# A nanobody against eel interferon a3-like, mutation by mutation

The starting design was a nanobody (VHH) that met a largely helical site on interferon a3-like from Anguilla with all three CDRs. The target sequence may be a single domain of that protein. Every structure and effect described here came from a prediction model, and real binding may differ.

Target: MGGDITDARVHVPFPKTLYTSIHKAQVDDKVKFVHASIDQIIKLFDGNLDAVTWNRLKLEHFLIILDRQSRELQKCVSSASKYEKRLNRYFRKLKKNILKQRKYDAHSWELIRKEVLRHLQRLDLIMAATKTSVN

Starting nanobody: QVQLVESGGGLVQPGGSLRLSCVDSRSIFSRYRKNWYRQAPGKERELVAALGTDGDAWYADSVKGRFTISRDNAKNTVYLQMRDLKPEDTAVYYCNLYSVVGLRSTPWGQGTQVTVSS

Computed backbone of the complex, before any changes:
Amino acid sequence: MGGDITDARVHVPFPKTLYTSIHKAQVDDKVKFVHASIDQIIKLFDGNLDAVTWNRLKLEHFLIILDRQSRELQKCVSSASKYEKRLNRYFRKLKKNILKQRKYDAHSWELIRKEVLRHLQRLDLIMAATKTSVN
Amino acid sequence: QVQLVESGGGLVQPGGSLRLSCVDSRSIFSRYRKNWYRQAPGKERELVAALGTDGDAWYADSVKGRFTISRDNAKNTVYLQMRDLKPEDTAVYYCNLYSVVGLRSTPWGQGTQVTVSS
């Protein structure tokens, strides 16, 4: 996938510059960003899931794992991420322009699935970098 | 999970107001969508209001502008403020919580009766 959600009628660019900024940030800022991002990802699934084609038990397990990671990161977060407004704006566009616009149909959920996987891959890299630098 | 307990129903004249409440002793509201349903005699249970985990509210067209869903985090309580009540709002009202993470709802409680008549 070319990195952006593109449809002639819908465009939500992947926030590359946000990840570039985070790559250079201190460990504390990275942890706050990962926590905020996971929280936003979980909130996307608070919608009409009737058209989702995925295995429902696997989806539940996936969300439970994300929620556990969010709670564990929360223990290390003393304040909100300075990127919180940018994250909120981006995820709001995903919800509005992908999910709501298409009335939560199967195609919209597949677009969300791909976008979420892309974010999770980036977040994994951020967390791996924090482990390497901490020893 | 324990059943939620609805309260605040009663007999009211058309145009009147009621506030329903639903108490849950659990402290995990951030991962729950809060819902109010109603069931009129001879009809299926229908969703009338929902409060998402992001704070967005949704209302059925039949109640939009008249009903307001809200929550009080300190009291673990979900409210349904009903204004300008009409005879067609007569029903048993139920609340439930839908776990966005567990993908399941709480069991139905007994509900609270709302009767709108002159």
């Amino acid at each position: 996938m070319g990195g952006d959600i593109t449809d002639a009628r819908v465009h939500v660019p992947f926030p590359k510059t946000l990840y570039t900024s985070i790559h250079k940030a201190q460990v504390d800022d990275k942890v706050k960003f990962v926590h905020a991002s996971i929280d936003q990802i979980i909130k996307l699934f608070d919608g009409n899931l009737d058209a989702v084609t995925w295995n429902r038990l696997k989806l539940e397990h996936f969300l439970i794992i994300l929620d556990r990671q969010s709670r564990e990161l929360q223990k290390c977060v003393s304040s909100a991420s300075k990127y919180e407004k940018r994250l909120n704006r981006y995820f709001r566009k995903l919800k509005k322009n992908i999910l709501k616009q298409r009335k939560y149909d199967a195609h919209s959920w597949e677009l969300i699935r791909k976008e979420v996987l892309r974010h999770l891959q980036r977040l994994d890299l951020i967390m791996a970098a924090t482990k390497t630098s901490v020893n | 999970q324990v059943q939620l307990v609805e309260s605040g129903g009663g007999l009211v004249q058309p145009g009147g107001s009621l506030r329903l409440s639903c108490v849950d002793s659990r402290s995990i509201f951030s991962r729950y969508r809060k819902n109010w349903y109603r069931q009129a005699p001879g009809k299926e249970r229908e969703l009338v209001a929902a409060l998402g985990t992001d704070g967005d509210a949704w209302y059925a067209d039949s109640v939009k502008g008249r009903f307001t869903i809200s929550r009080d985090n300190a009291k673990n309580t979900v409210y349904l403020q009903m204004r300008d009540l009409k005879p067609e709002d007569t029903a048993v009202y139920y609340c439930n919580l839908y776990s966005v993470v567990g993908l399941r709802s709480t069991p139905w409680g007994q509900g609270t009766q709302v009767t709108v008549s002159s």

Numbering is sequential along each chain, with no antibody scheme. In CDR1, R31 formed salt bridges with target D39 and D67, packed against I42 and D67, and hydrogen-bonded to S70, while R33 paired with target D46. In CDR2, T53 hydrogen-bonded to target D46, D54 paired with target K95, and D56 with target K95 and K100. In CDR3, V100, V101 and L103 covered target F45, D46, L59, E60, L63, I64 and D67, and R104 paired with target E60.

Each mutant was built on, and compared with, the baseline: the best design up to that point.

## D to Y at position 54 and G to R at position 102

This pair of mutations was predicted to be beneficial and became the baseline. D54 had paired with target K95 but also sat near the like-charged D46. Y54 instead hydrogen-bonded to target Q40 and R92 and packed against them and K43, L44 and F91. In CDR3, G102 had only grazed target E60, whereas R102 rested on I64. Relief of repulsion or added packing could explain the gain, and neither mutation can be credited alone.

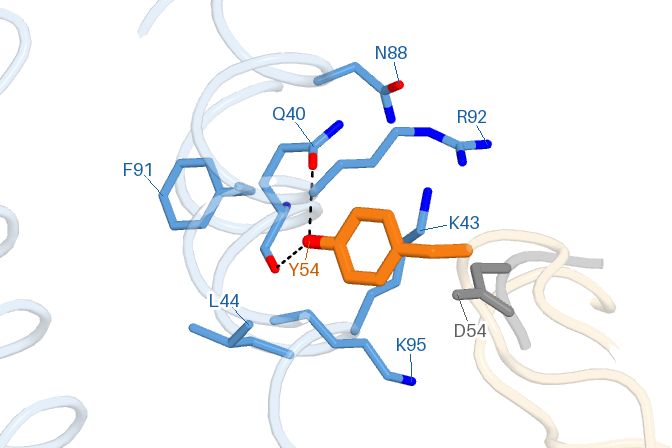
D to Y at binder position 54, with the old side chain gray, the new one orange, and target residues including Q40, K43, F91 and R92 blue. Dashes in these pictures mark polar contacts in a single prediction; the discussion ignores those that don't recur across predictions.

## I to N at position 28 and R to G at position 31

These CDR1 mutations were predicted to be strongly deleterious, and the model could not place the mutant reliably. I28 had packed against target R71, and R31 had bridged target D39 and D67. Glycine has no side chain to do that, which is a plausible cause, though the polar N28 may have contributed.

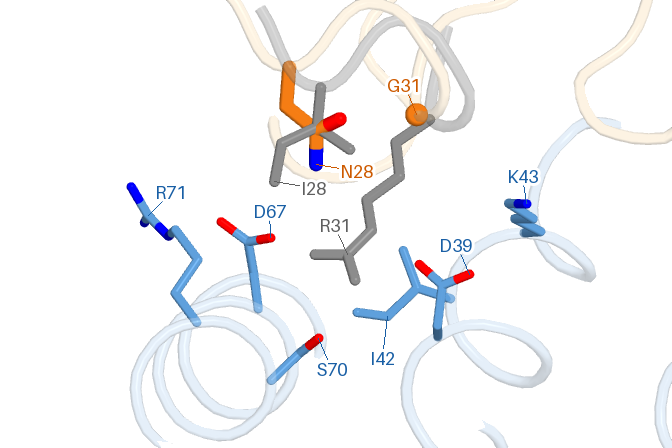
R to G at position 31 and I to N at position 28, with target D39, D67, S70 and R71.

## R to Q at position 33 and Y to H at position 54

The prediction for this mutant was severely deleterious, with no dependable binding mode. Glutamine could not reproduce the salt bridge from R33 to target D46, and histidine offered a smaller ring than Y54 to target Q40, K43 and F91. Their separate effects were unresolved.

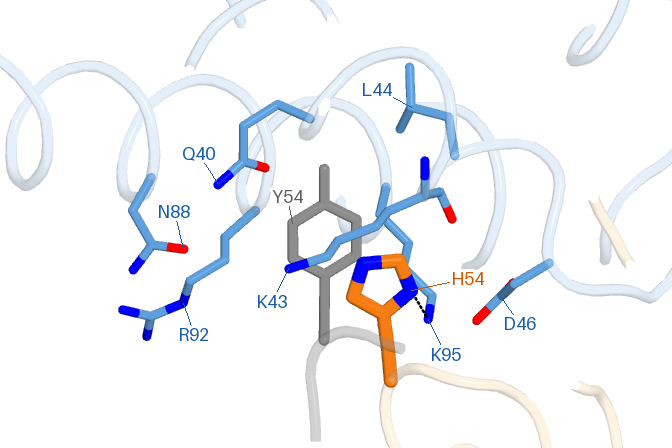
Y to H at position 54, with target Q40, K43, L44 and R92.

## T to F at position 53

On its own, this mutation was predicted to be highly deleterious, leaving the pose uncertain. T53 had hydrogen-bonded to target D46 and the backbone of K43, and packed against both. Phenylalanine lacks the hydroxyl and was probably too bulky for this close, polar contact.

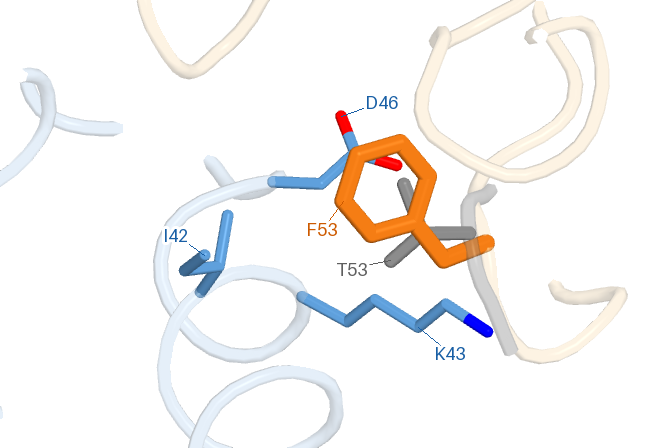
T to F at position 53, with target I42, K43 and D46.

## L to P at position 103

Proline here was predicted to be strongly deleterious, and no trustworthy complex emerged. L103 had lain against target L49, L59, E60 and L63, a mostly hydrophobic patch well suited to leucine. Proline likely lacked the reach to cover it and may also have distorted CDR3.

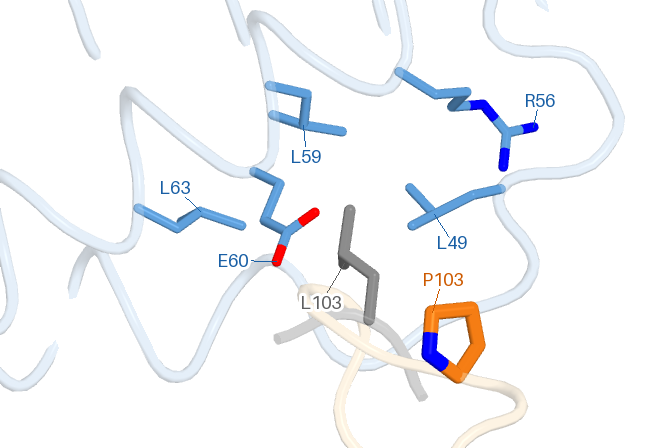
L to P at position 103, laid onto the earlier design's pose, with target L49, L59, E60 and L63.

## R to K at position 31 and T to S at position 53

Together these were predicted to be severely deleterious, and the model settled on no convincing pose. Lysine kept the charge of R31 but not the branched guanidinium group, which suited target D39, D67 and S70. Serine kept the hydroxyl of T53 but lost a methyl beside target K43 and D46. Shape apparently mattered at one or both positions.

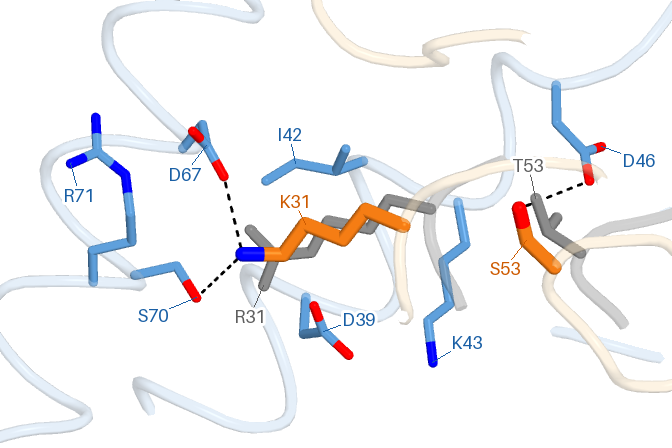
R to K at position 31 and T to S at position 53, with target D39, K43, D46 and D67.

## I to P at position 28 and R to N at position 33

A large deleterious effect was predicted, with the nanobody's placement unresolved. The mutations replaced both the residue packing on target R71 and the one pairing with target D46. The short, uncharged N33 may have left that acid without a counter-charge, or proline may have reshaped CDR1.

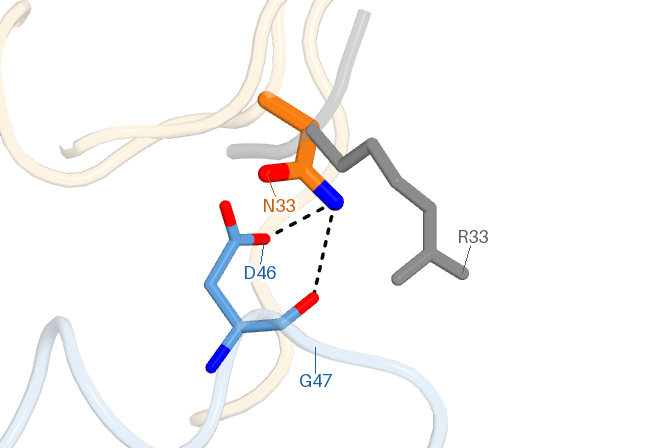
R to N at position 33, with target D46 and G47.

## V to N at position 100

This single mutation was predicted to be highly deleterious and yielded no reliable complex. V100 had packed against target I42, F45 and D46. Asparagine is similar in size, so the likely problem was a polar amide pressed against the hydrophobic I42 and F45.

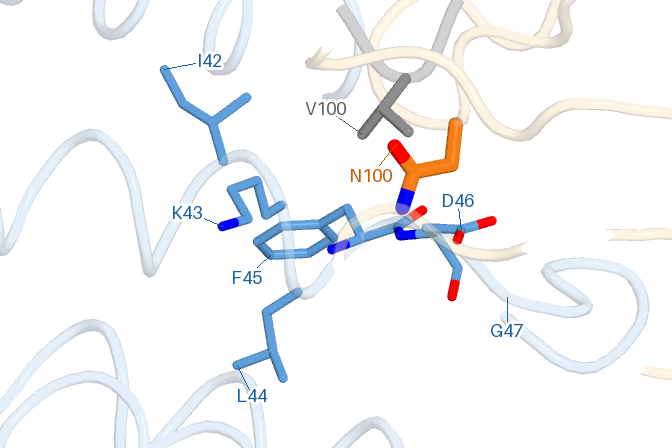
V to N at position 100, laid onto the earlier design's pose, with target I42, F45 and D46.

## Y to S at position 54 and W to N at position 58

The model predicted this CDR2 pair to be beneficial, and it became the baseline. S54 gave up the tyrosine's broad contacts and only brushed target K43 and D46. Neither W58 nor N58 touched the target consistently. Elsewhere, V101 regained packing on target L63, while T53 lost its contacts with target K43. These changes did not readily explain the gain, but the tyrosine's packing was evidently dispensable in this combination.

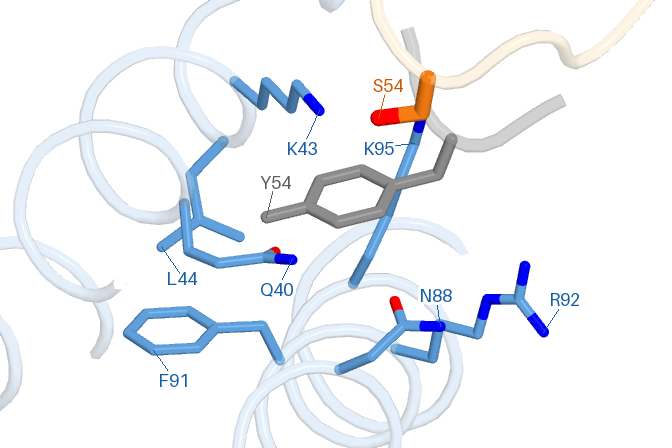
Y to S at position 54, with target Q40, K43, F91 and R92.

## T to K at position 53

Lysine at this position was predicted to be strongly deleterious, with no well-defined pose. T53 had held target D46 through packing and through side-chain and backbone hydrogen bonds. A positive charge might have complemented that acid, but lysine, like phenylalanine, was probably too large to preserve the fit.

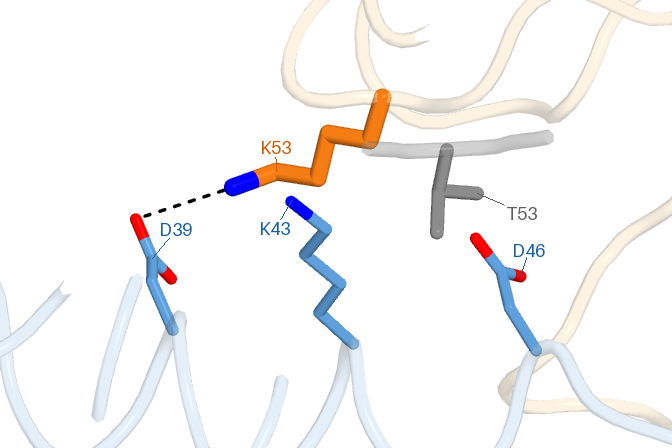
T to K at position 53, with target D39, K43 and D46.

## R to S at position 33 and G to R at position 52

This mutant was predicted to be neutral, so the baseline was kept. S33 made only a glancing contact with target D46, but R52 formed a salt bridge to it where G52 had scarcely reached. The new arginine apparently stood in for the old one, a substitute that the Q33 and N33 mutants had lacked.

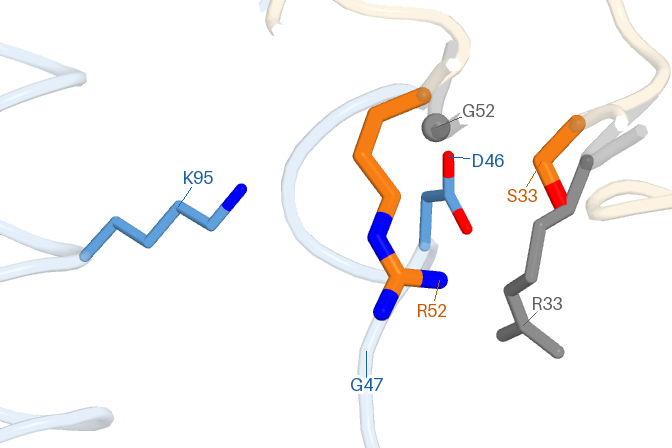
R to S at position 33 and G to R at position 52, with target D46, G47 and K95.

## G to H at position 52

Histidine here was predicted to be beneficial and was carried into the baseline. Where glycine had made little contact, H52 hydrogen-bonded to target D46 and packed against it, with R33 still in place. The ring probably filled spare room while giving the acid another polar partner.

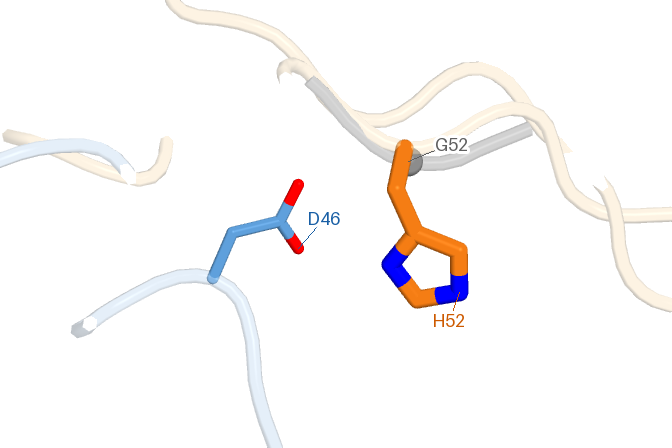
G to H at position 52, with target D46.

## D to P at position 56

The predicted effect was deleterious. D56 had formed salt bridges with target R92 and K95, whereas P56 made no lasting contact. Losing the charge complementarity was the likely cost, although proline may also have constrained CDR2.

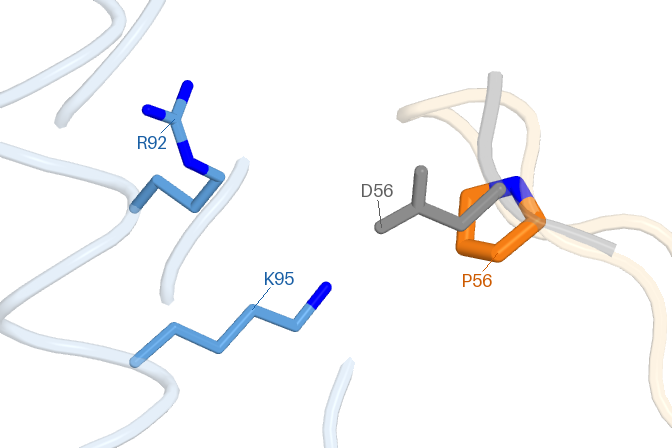
D to P at position 56, with target R92 and K95.

## D to W at position 56 and V to W at position 101

The two tryptophans were predicted to be severely deleterious, and no credible pose remained. One removed the acid facing target R92 and K95. The other replaced a compact valine that had packed against target L63, I64 and D67. Crowding at position 101 may have compounded the lost charge, but it was not tested alone.

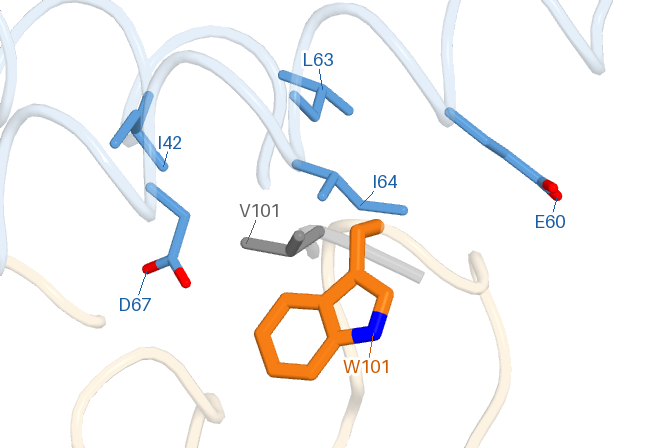
V to W at position 101, with target L63, I64 and D67.

## L to A at position 103

Alanine was predicted to be strongly deleterious. L103 had packed against target L59, E60 and L63, whereas A103 had no stable contact and the nanobody adopted a different pose. Together with the proline mutant, this suggested that leucine's hydrophobic reach helped anchor CDR3.

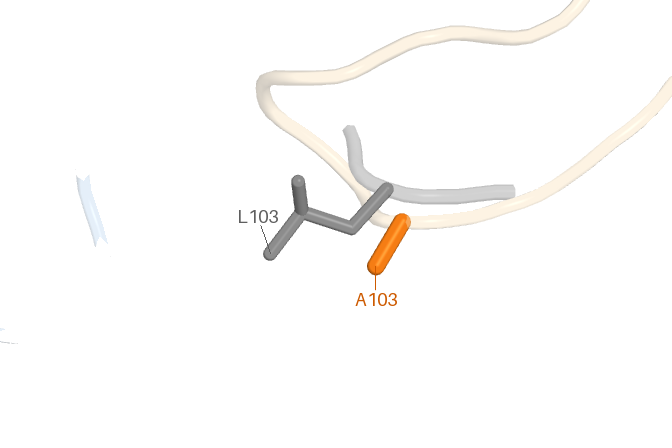
L to A at position 103, with the old binder laid onto the new pose and no target residue near enough to draw.

## The final design and what the predictions favor

The best design carried G to H at position 52, D to S at position 54, W to N at position 58 and G to R at position 102. It was predicted to be much better than the start, with a confidently modelled interface.

Final nanobody: QVQLVESGGGLVQPGGSLRLSCVDSRSIFSRYRKNWYRQAPGKERELVAALHTSGDANYADSVKGRFTISRDNAKNTVYLQMRDLKPEDTAVYYCNLYSVVRLRSTPWGQGTQVTVSS

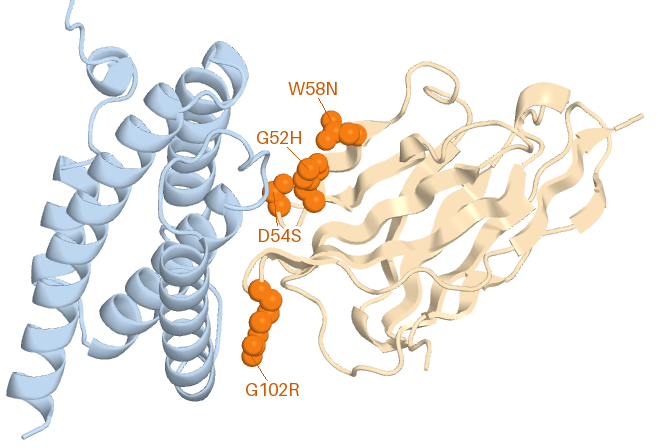
The final complex, with the target pale blue, the binder pale orange and the side chains that differ from the start as orange spheres.

The predictions favored surrounding target D46 with polar partners: a compact threonine at binder position 53, histidine at 52 and arginine at 33. Arginine at 52 appeared able to replace the one at 33. They also favored an acid at binder position 56 facing target R92 and K95. Binder R31 stayed paired with target D39 and D67, and R104 with target E60, though R31 was only changed in double mutants and R104 was never varied.

On the hydrophobic surface formed by target F45, L59, L63 and I64, the predictions favored aliphatic side chains in CDR3, with the clearest support for V100 and L103 and less direct support for V101.

They argued against large side chains at binder position 53, a polar one at 100, shorter ones at 103, and removal of the charge at 56. More tentatively, they disfavored an acid at 54 and leaving target D46 without an arginine partner.